Q: The target is a protein-disulfide reductase from Strongyloididae, and the sequence may be only one domain of it.
Target sequence: MNVQKLVNDVDLYRGEENEGKGSSILKGHVVGLYFSAGWCGPCRQFTPKLKRFYENVKKEGKKFEIIFISVDREKEDCFEYYEEKMGKWLMMDYNLDDAQSLKEQCSIQTIPSFKIVKSDGTIVVEDARSAVVDEGSDNPLALFEKWEQYAF
Starting binder, a 92-residue minibinder: QESPREQILRNILDGLEDMMTDENFRRFFKINEEDEQELRRLFERLRRNPEDREVWRELRELMDRRGIDFEAQVRDWAEGFDDDEEVLRFLR

Predicted complex (target, then binder):
Amino acid sequence: MNVQKLVNDVDLYRGEENEGKGSSILKGHVVGLYFSAGWCGPCRQFTPKLKRFYENVKKEGKKFEIIFISVDREKEDCFEYYEEKMGKWLMMDYNLDDAQSLKEQCSIQTIPSFKIVKSDGTIVVEDARSAVVDEGSDNPLALFEKWEQYAF
Amino acid sequence: QESPREQILRNILDGLEDMMTDENFRRFFKINEEDEQELRRLFERLRRNPEDREVWRELRELMDRRGIDFEAQVRDWAEGFDDDEEVLRFLR
Repeated sequence: MNVQKLVNDVDLYRGEENEGKGSSILKGHVVGLYFSAGWCGPCRQFTPKLKRFYENVKKEGKKFEIIFISVDREKEDCFEYYEEKMGKWLMMDYNLDDAQSLKEQCSIQTIPSFKIVKSDGTIVVEDARSAVVDEGSDNPLALFEKWEQYAF
Repeated sequence: QESPREQILRNILDGLEDMMTDENFRRFFKINEEDEQELRRLFERLRRNPEDREVWRELRELMDRRGIDFEAQVRDWAEGFDDDEEVLRFLR
């Protein structure tokens, strides 16, 4: 199963709210895949930085969506982590088999992992995590516009 | 008594042990029962001697086989210490 099928052909959520099919809601957006878990110390350190970056970009009216892919132990842990720590971005329904499939297709070697993809699932930024940490605070729009150029 | 390097190595060890013994982490990276038994042995040896380079090399090899980026994880757990680059060299 490829990345396009896993994110475009399924329903995506903001918490418990179903936002519809990925193919509909992701159209025209720069899309980031965020592999994370609440039990993961480095994830808890990165998530607020990603949230700040996301909010700064969205404030400027940019079409940017982040899809949280949980590797939390249970669905309840996944929702608690999302609700307490994350921005109001998208998440996949909790499913560790789907998360495992995406891990393999994206060559995820550690968490947290943040990658920018095109609508066809092609990864255009392999290490967006470091970019957010290094560049995302000072110049969030400049960073986003680079990704926009790569994604389109 | 404990050197700064040893303190950082113990912090890395604690972080890796906590993460790699988590059931969801093991499932996500397909760490099987044999790997789990080996991890227990390696962590126990490192608790006794956190500067045992050979045991750290064995741990790196196991993580590499499962597609876990050893250096990325070590950097994440070493972040914030003054001598983290020295420890990263020690573990290379």
Nobody has made or tested any binder discussed here; the structures and the effects on binding are all computer predictions. Take p.Asp76Asn, in helix 5 of the binder. Does this candidate gain or lose affinity for the target compared with the starting design?

A: In the starting design, Asp76 packs against the target's Pro42 and forms a salt bridge with its Arg129. The swap is predicted to gain affinity, so p.Asp76Asn is carried forward as the running best. Asn76 still packs on Pro42 and adds Pro112. Its side chain is modelled hydrogen bonding to Thr110, to Arg129 and to the backbone of Ile111. Elsewhere, the binder's Ala72 now packs on Thr110. A likely reason is that a neutral amide can hydrogen bond with several polar partners here, which makes up for the lost charge pairing.

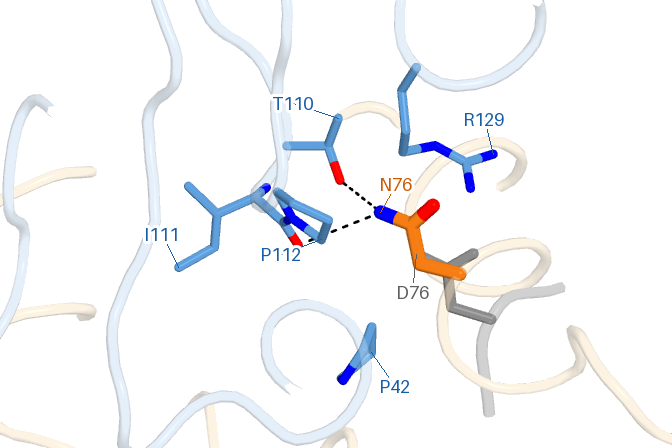
Close-up of p.Asp76Asn, with the old side chain in gray, the new one in orange and target residues Pro42, Thr110, Ile111, Pro112 and Arg129 in blue. These views use one predicted model apiece and draw its polar contacts as dashes; a bond that most other predictions lack is treated as absent in the text.

Q: Next, two swaps together on the running best: p.Phe28Leu in helix 2 and p.Gln73Leu in helix 5. Before I put the pair on the order sheet, tell me: does it hurt binding to the target?

A: Phe28 packs on the target's Phe35, Val71, Ala99 and Lys103, and its backbone hydrogen bonds to Lys103. Gln73 packs on Thr110 and hydrogen bonds to it, and also to the backbone of Ile111. The pair is expected to be essentially neutral, so the running best stays as it was. Leu28 keeps Val71 and Lys103, loses Phe35 and Ala99, and picks up Trp39 and Ile111. Leu73 only grazes Thr110 and Ile111, while the binder's Met19 gains packing on Pro42. Leucine is still greasy, which probably helps position 28 cope, but the two swaps can't be judged separately.

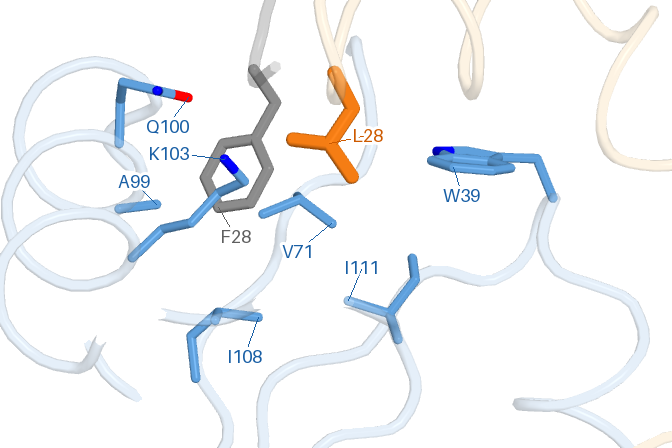
Close-up of p.Phe28Leu near target residues Trp39, Val71, Ala99, Gln100, Lys103, Ile108 and Ile111.

Q: Same two positions, different side chains: p.Phe28Trp with p.Gln73Val. What's the verdict?

A: The residues being replaced are again Phe28, set against Phe35, Val71, Ala99 and Lys103, and Gln73, with its hydrogen bonds to Thr110 and the backbone of Ile111. The verdict is unfavourable, with weaker binding predicted, and the running best is unchanged. The model doesn't settle on a reliable placement for this candidate, so there are no new contacts to read. Tryptophan is bulkier than phenylalanine and may not fit the same space. Valine can't replace the glutamine's side-chain hydrogen bonds either, so the blame can't be assigned to one swap.

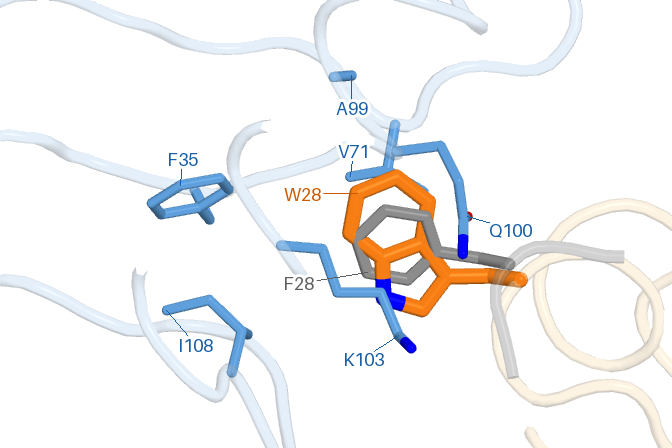
Close-up of p.Phe28Trp near target residues Phe35, Val71, Ala99, Gln100, Lys103 and Ile108.

Q: Now p.Asp18Tyr, in helix 1. Does it sacrifice binding strength?

A: Asp18 makes no steady contact with the target. Predicted strength is preserved, about level with the running best, so the swap isn't adopted. Tyr18 does reach the target and packs on Trp39, and the binder's Asn24 gains packing on Leu96. In exchange, Ala72 no longer packs on Thr110 and Gln73 loses its hydrogen bond to that residue. The aromatic contact may simply be offset by those losses.

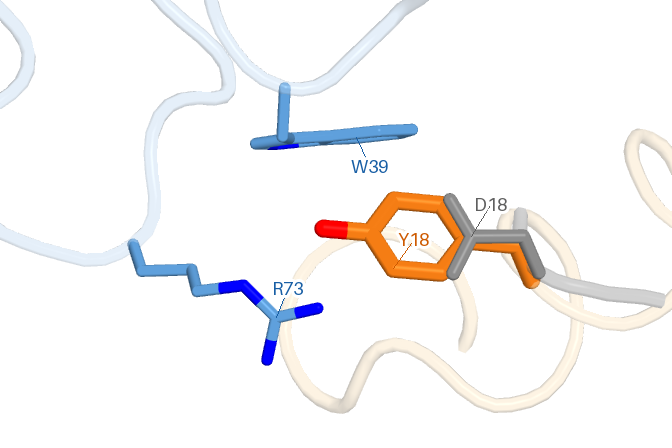
Close-up of p.Asp18Tyr near target residues Trp39 and Arg73.

Q: Back to helix 2, with one swap alone: p.Phe28Ser. Does the candidate still hold onto the target as well as before?

A: Phe28 is the residue packed among Phe35, Val71, Ala99 and Lys103 of the target, with a backbone hydrogen bond to Lys103. The candidate is predicted to hold on far less well, and the running best stands. No trustworthy pose comes out for it, so its contacts can't be described. Serine is small and polar, and it can't fill the space of an aromatic ring or offer the same hydrophobic surface. Since nothing else changes here, the predicted loss belongs to this swap.

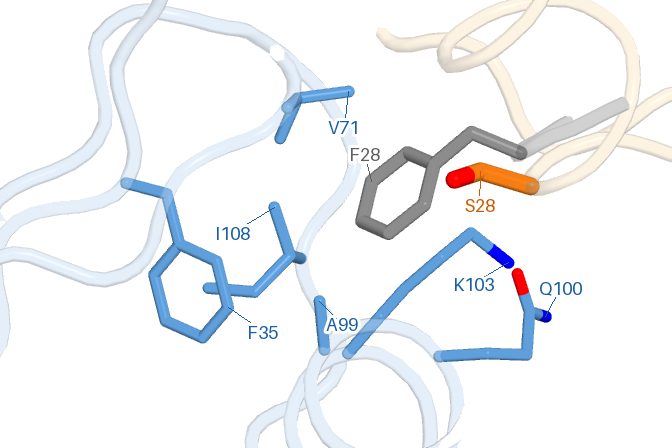
Close-up of p.Phe28Ser, laid onto the earlier design's pose, near target residues Phe35, Val71, Ala99, Gln100, Lys103 and Ile108.

Q: Two loop positions next: p.Asp69Ser and p.Gly80Ala. Does this candidate gain or lose affinity compared with the running best?

A: Asp69 touches the target through a backbone-to-backbone hydrogen bond with Gln109, and Gly80 has no steady contact. The pair is predicted to gain affinity, and both swaps are carried forward. Ser69 keeps the backbone hydrogen bond and also packs on Gln109. Ala80 only grazes Gln45. Met19 gains packing on the target's Cys40, while Gln73 stops packing on Thr110. Losing a negative charge while keeping the backbone link may suit position 69, but the two swaps came together and neither can claim the gain.

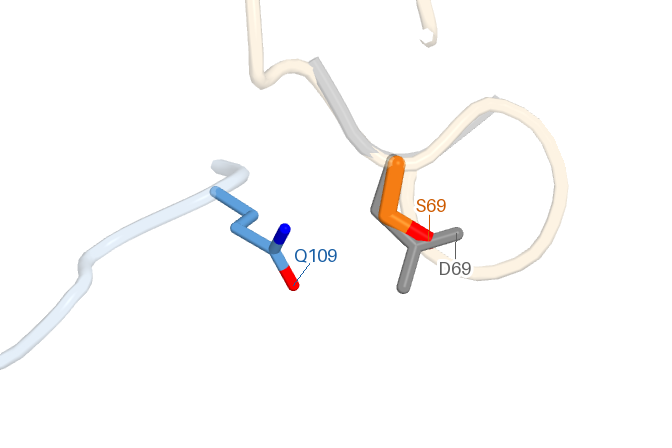
Close-up of p.Asp69Ser near target residue Gln109.

Q: What about p.Asp22Tyr, in the loop between helices 1 and 2? Before I put it on the order sheet, tell me: does it hurt binding to the target?

A: Asp22 packs on the target's Trp39 and forms a salt bridge with Arg73. The swap is predicted to make no real difference, so the running best keeps its aspartate. Tyr22 still packs on Trp39 but has no salt bridge to Arg73. The likeliest reading is a trade, in which a larger aromatic surface against Trp39 makes up for the missing charge pair.

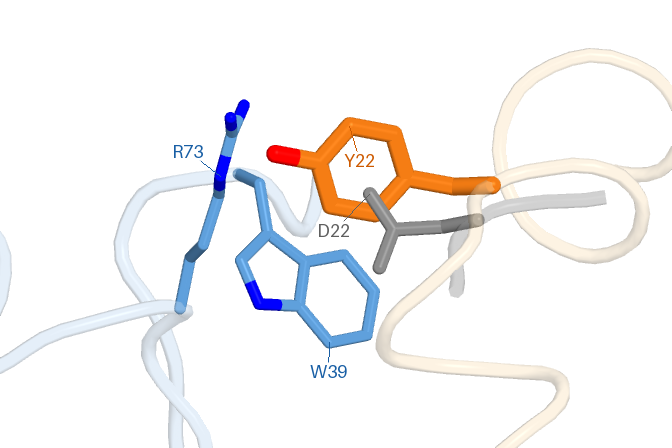
Close-up of p.Asp22Tyr near target residues Trp39 and Arg73.

Q: Two neighbours now: p.Phe29Leu at the end of helix 2 and p.Lys30Pro in the loop just after it. What's the verdict?

A: Phe29 packs on Lys103, Gln109 and Thr110 of the target, and Lys30 forms a salt bridge with Glu104. The verdict is unfavourable, with far weaker binding predicted, and neither swap is kept. The model has no dependable pose to offer, so the new contacts are unknown. Proline has no charge to pair with Glu104, and leucine lacks the aromatic ring. Either change could matter, and nothing here separates them.

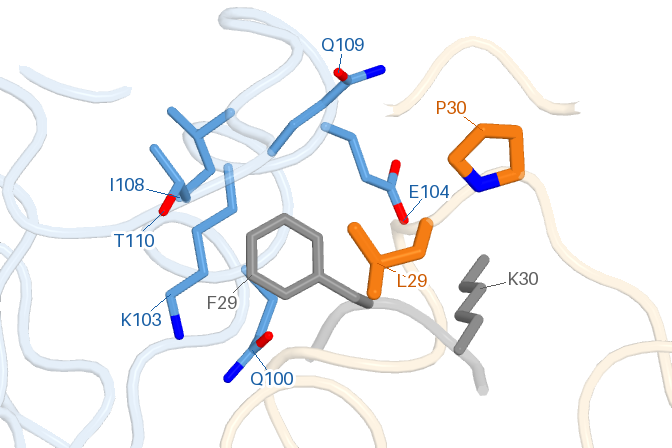
Close-up of p.Phe29Leu and p.Lys30Pro near target residues Gln100, Lys103, Glu104, Ile108, Gln109 and Thr110.

Q: Consider p.Phe28Ser again, this time on the newer running best and paired with p.Gln73Glu. Does the pair sacrifice binding strength?

A: Phe28 now packs on Val71, Ala99 and Lys103, and Gln73 hydrogen bonds to Thr110 and to the backbone of Ile111. Yes, a large share of the strength is predicted to be sacrificed, and the running best holds. Once more the placement is too uncertain to list contacts. Serine at 28 gave a similarly large predicted loss by itself, so it is probably enough to explain this one. What glutamate does at 73 remains hidden behind it.

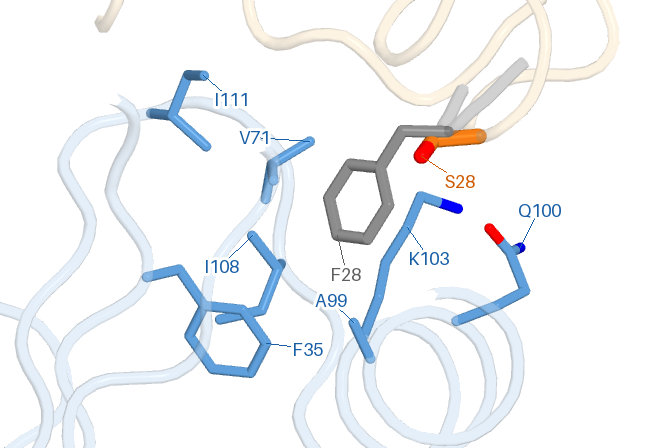
Close-up of p.Phe28Ser, laid onto the earlier design's pose, near target residues Phe35, Val71, Ala99, Gln100, Lys103, Ile108 and Ile111.

Q: Position 69 again, now p.Ser69His. Does the candidate hold onto the target as well as before?

A: Ser69 has its backbone-to-backbone hydrogen bond with Gln109 and packs on that same residue. The candidate is expected to hold on just as well, no better, so serine stays. His69 keeps both contacts. Around it, Phe28 and Phe29 gain packing on Ile111 and Gln73 packs on Thr110, while Met19 loses Cys40, Ala72 loses Thr110, and Gln73 loses its hydrogen bond to Thr110. The main link at 69 runs through the backbone, which probably explains why the side chain can vary.

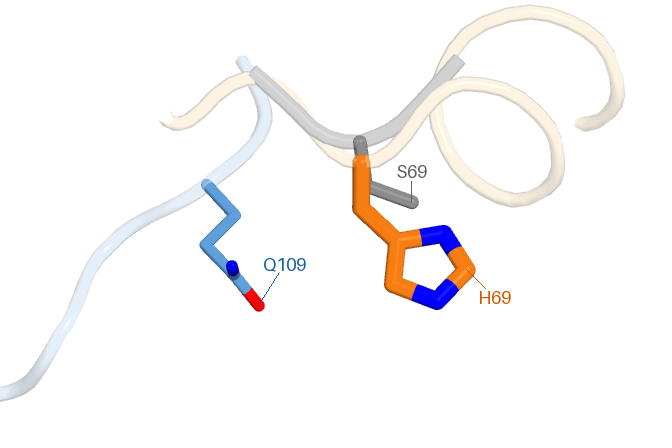
Close-up of p.Ser69His near target residue Gln109.

Q: Try p.Phe28Gln, with nothing else changed. Does it gain or lose affinity compared with the running best?

A: Phe28 is packed on Val71, Ala99 and Lys103. The swap is predicted to lose a great deal of affinity and is dropped. There is no reliable pose from which to read new contacts. Glutamine has more length than serine, but it is still polar and has no ring, so it seems a poor match for a largely hydrophobic patch.

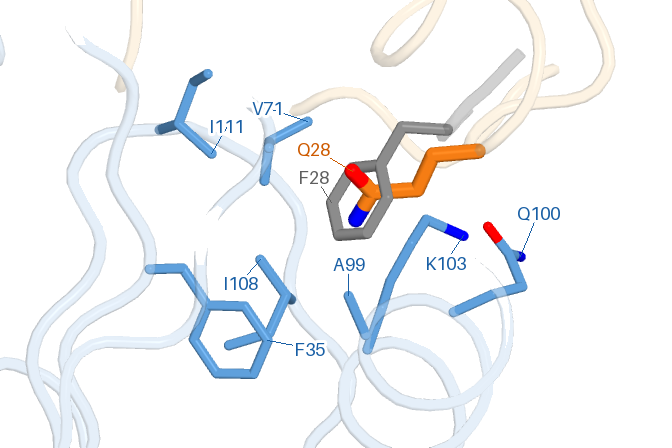
Close-up of p.Phe28Gln, laid onto the earlier design's pose, near target residues Phe35, Val71, Ala99, Gln100, Lys103, Ile108 and Ile111.

Q: One helical position earlier, p.Arg27Val. Before I put it on the order sheet, tell me: does it hurt binding to the target?

A: Arg27 makes only light contact with the target's Leu96 and Gln100. The swap comes out essentially neutral in the predictions, so arginine remains in the running best. Val27 packs on Arg73, and Gln73 of the binder gains packing on Thr110. Against that, Asp22 loses both Trp39 and its salt bridge with Arg73, and Gln73 loses its hydrogen bond to the backbone of Ile111. Arg27 has little contact to lose here, which may be why the swap is tolerated.

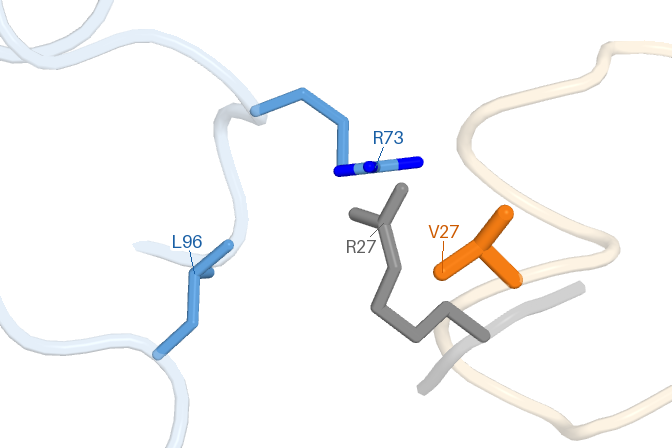
Close-up of p.Arg27Val near target residues Leu96 and Arg73.

Q: Two swaps in helix 5: p.Ala72Gly and p.Trp77Asn. What's the verdict?

A: Ala72 packs on Thr110, and Trp77 packs on Gly41 and Pro42. The verdict is favourable, with a large predicted improvement, and both swaps join the running best. The contacts don't explain it well. Gly72 merely grazes Thr110, and Asn77 keeps Pro42 but not Gly41. Phe28 and Phe29 gain packing on Ile111, and Gln73 packs on Thr110 but gives up its hydrogen bond there. Asn76 loses its packing on Pro42 and its hydrogen bond to Thr110. The smaller side chains may let the helix settle differently, but that is a guess, and the credit can't be divided between them.

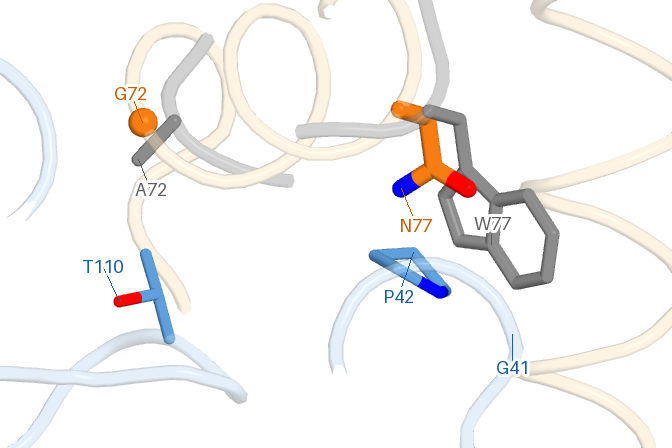
Close-up of p.Trp77Asn and p.Ala72Gly near target residues Gly41, Pro42 and Thr110.

Q: Then p.Arg57Gln, in helix 4. Does it sacrifice binding strength?

A: Arg57 has no steady contact with the target. Strength is predicted to be preserved, with no improvement, so the swap isn't taken up. Gln57 makes no steady contact either, and the only change listed at the interface is that Phe28 packs on Ile108. A residue this detached from the target would be expected to matter little.

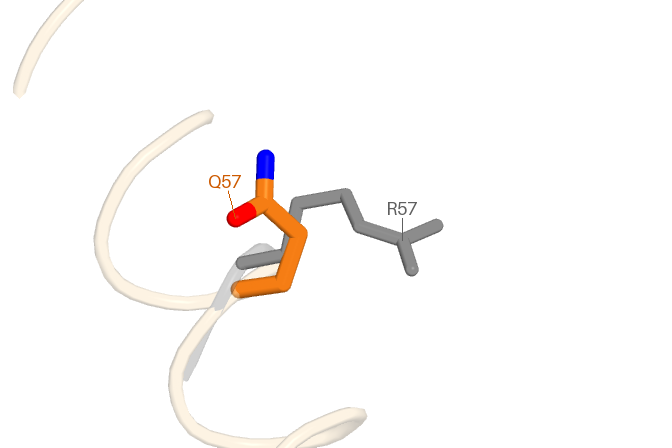
Close-up of p.Arg57Gln, where no target residue is close enough to be drawn.

Q: Position 28 with a charge: p.Phe28Glu. Does the candidate still hold onto the target as well as before?

A: In the current running best, Phe28 packs on Val71, Lys103 and Ile111, with a backbone hydrogen bond to Gln100. The candidate is predicted to hold on far less well, and phenylalanine stays. No pose is reliable enough to describe. Glutamate might have been hoped to pair with the target's Lys103, but any such benefit evidently doesn't cover the cost of placing a charge where a hydrophobic ring had been.

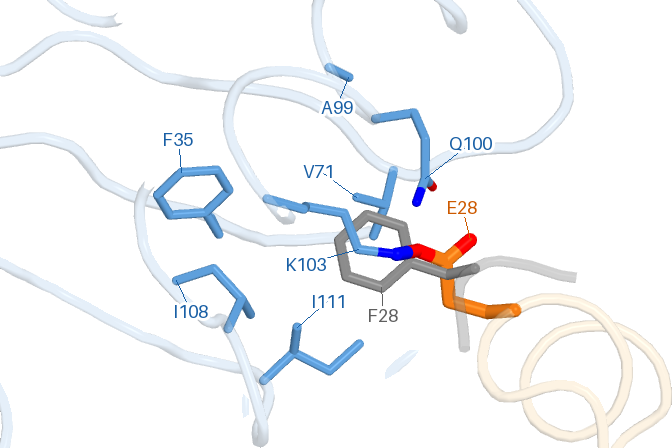
Close-up of p.Phe28Glu near target residues Phe35, Val71, Ala99, Gln100, Lys103, Ile108 and Ile111.

Q: And p.Asn24Gly, in helix 2. Does it gain or lose affinity compared with the running best?

A: Asn24 packs on the target's Trp39 and Arg73. The swap is predicted to gain affinity, and it is carried forward. Gly24 itself only skims Trp39, Val71 and Arg73, so the gain must come from elsewhere. Met19 now packs on Trp39, and Arg27 forms a side-chain hydrogen bond to the backbone of Arg73 and a backbone hydrogen bond to Gln100. The salt bridge from Lys30 to Glu104 is lost. Removing the side chain may give its neighbours room for closer contact.

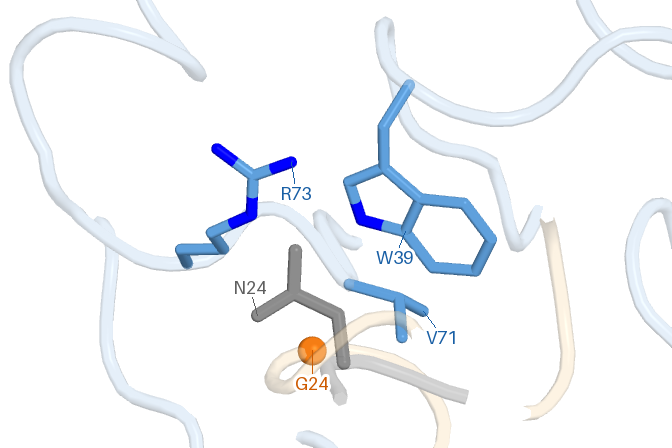
Close-up of p.Asn24Gly near target residues Trp39, Val71 and Arg73.

Q: Which design is best overall, and what does it carry?

A: It is the running best as it now stands, with p.Asn24Gly, p.Asp69Ser, p.Ala72Gly, p.Asp76Asn, p.Trp77Asn and p.Gly80Ala. It is predicted to bind far better than the starting design.
Final binder sequence: QESPREQILRNILDGLEDMMTDEGFRRFFKINEEDEQELRRLFERLRRNPEDREVWRELRELMDRRGISFEGQVRNNAEAFDDDEEVLRFLR

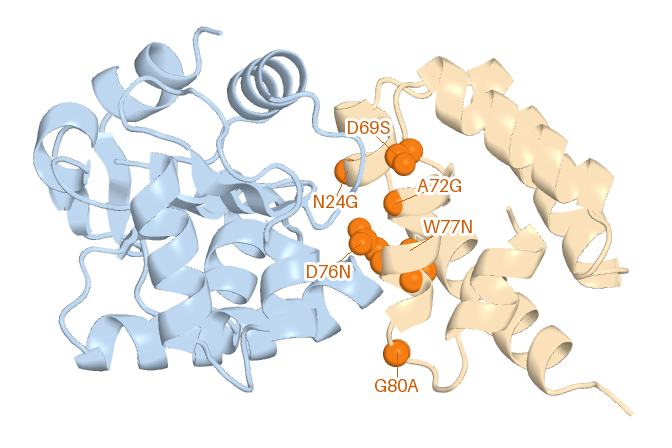
The whole final complex, with the target in pale blue, the binder in pale orange and the side chains that differ from the start as orange spheres.

Q: So what does this target want from a binder?

A: Above all, the predictions favor a hydrophobic side chain at position 28, facing Phe35, Val71, Ala99, Ile108 and Ile111. Phenylalanine is the safest choice. Leucine looks tolerable, though it was only tried alongside a change at 73. Serine, glutamine and glutamate are all predicted to be very costly, and tryptophan did poorly in a pair. Phe29, beside it, packs on Lys103, Gln109, Thr110 and Ile111 and is best left alone, although its only test also changed Lys30.

Trp39 of the target offers a broad aromatic surface, which Met19, Asp22 and Phe25 cover in the final model. At 22, aspartate and tyrosine are predicted to serve equally well. At 24, the smallest residue is favored over asparagine.

Around Thr110 to Pro112 and Arg129, the target favors polar side chains that can hydrogen bond. Asparagine at 76 is preferred to aspartate, and Gln73 reaches the backbone of Ile111, though its replacements were never tested alone. Glu79 pairs with Arg129 in the final model and was never varied. At 69, the backbone link to Gln109 survives with aspartate, serine or histidine, so the side chain matters less. Glycine at 72 and asparagine at 77 are favored as a pair, for reasons the contacts leave unclear.

Positions 18 and 57 offer little to gain from the swaps tried. The thing to avoid is a polar or charged side chain at 28: no other single swap here is predicted to cost so much.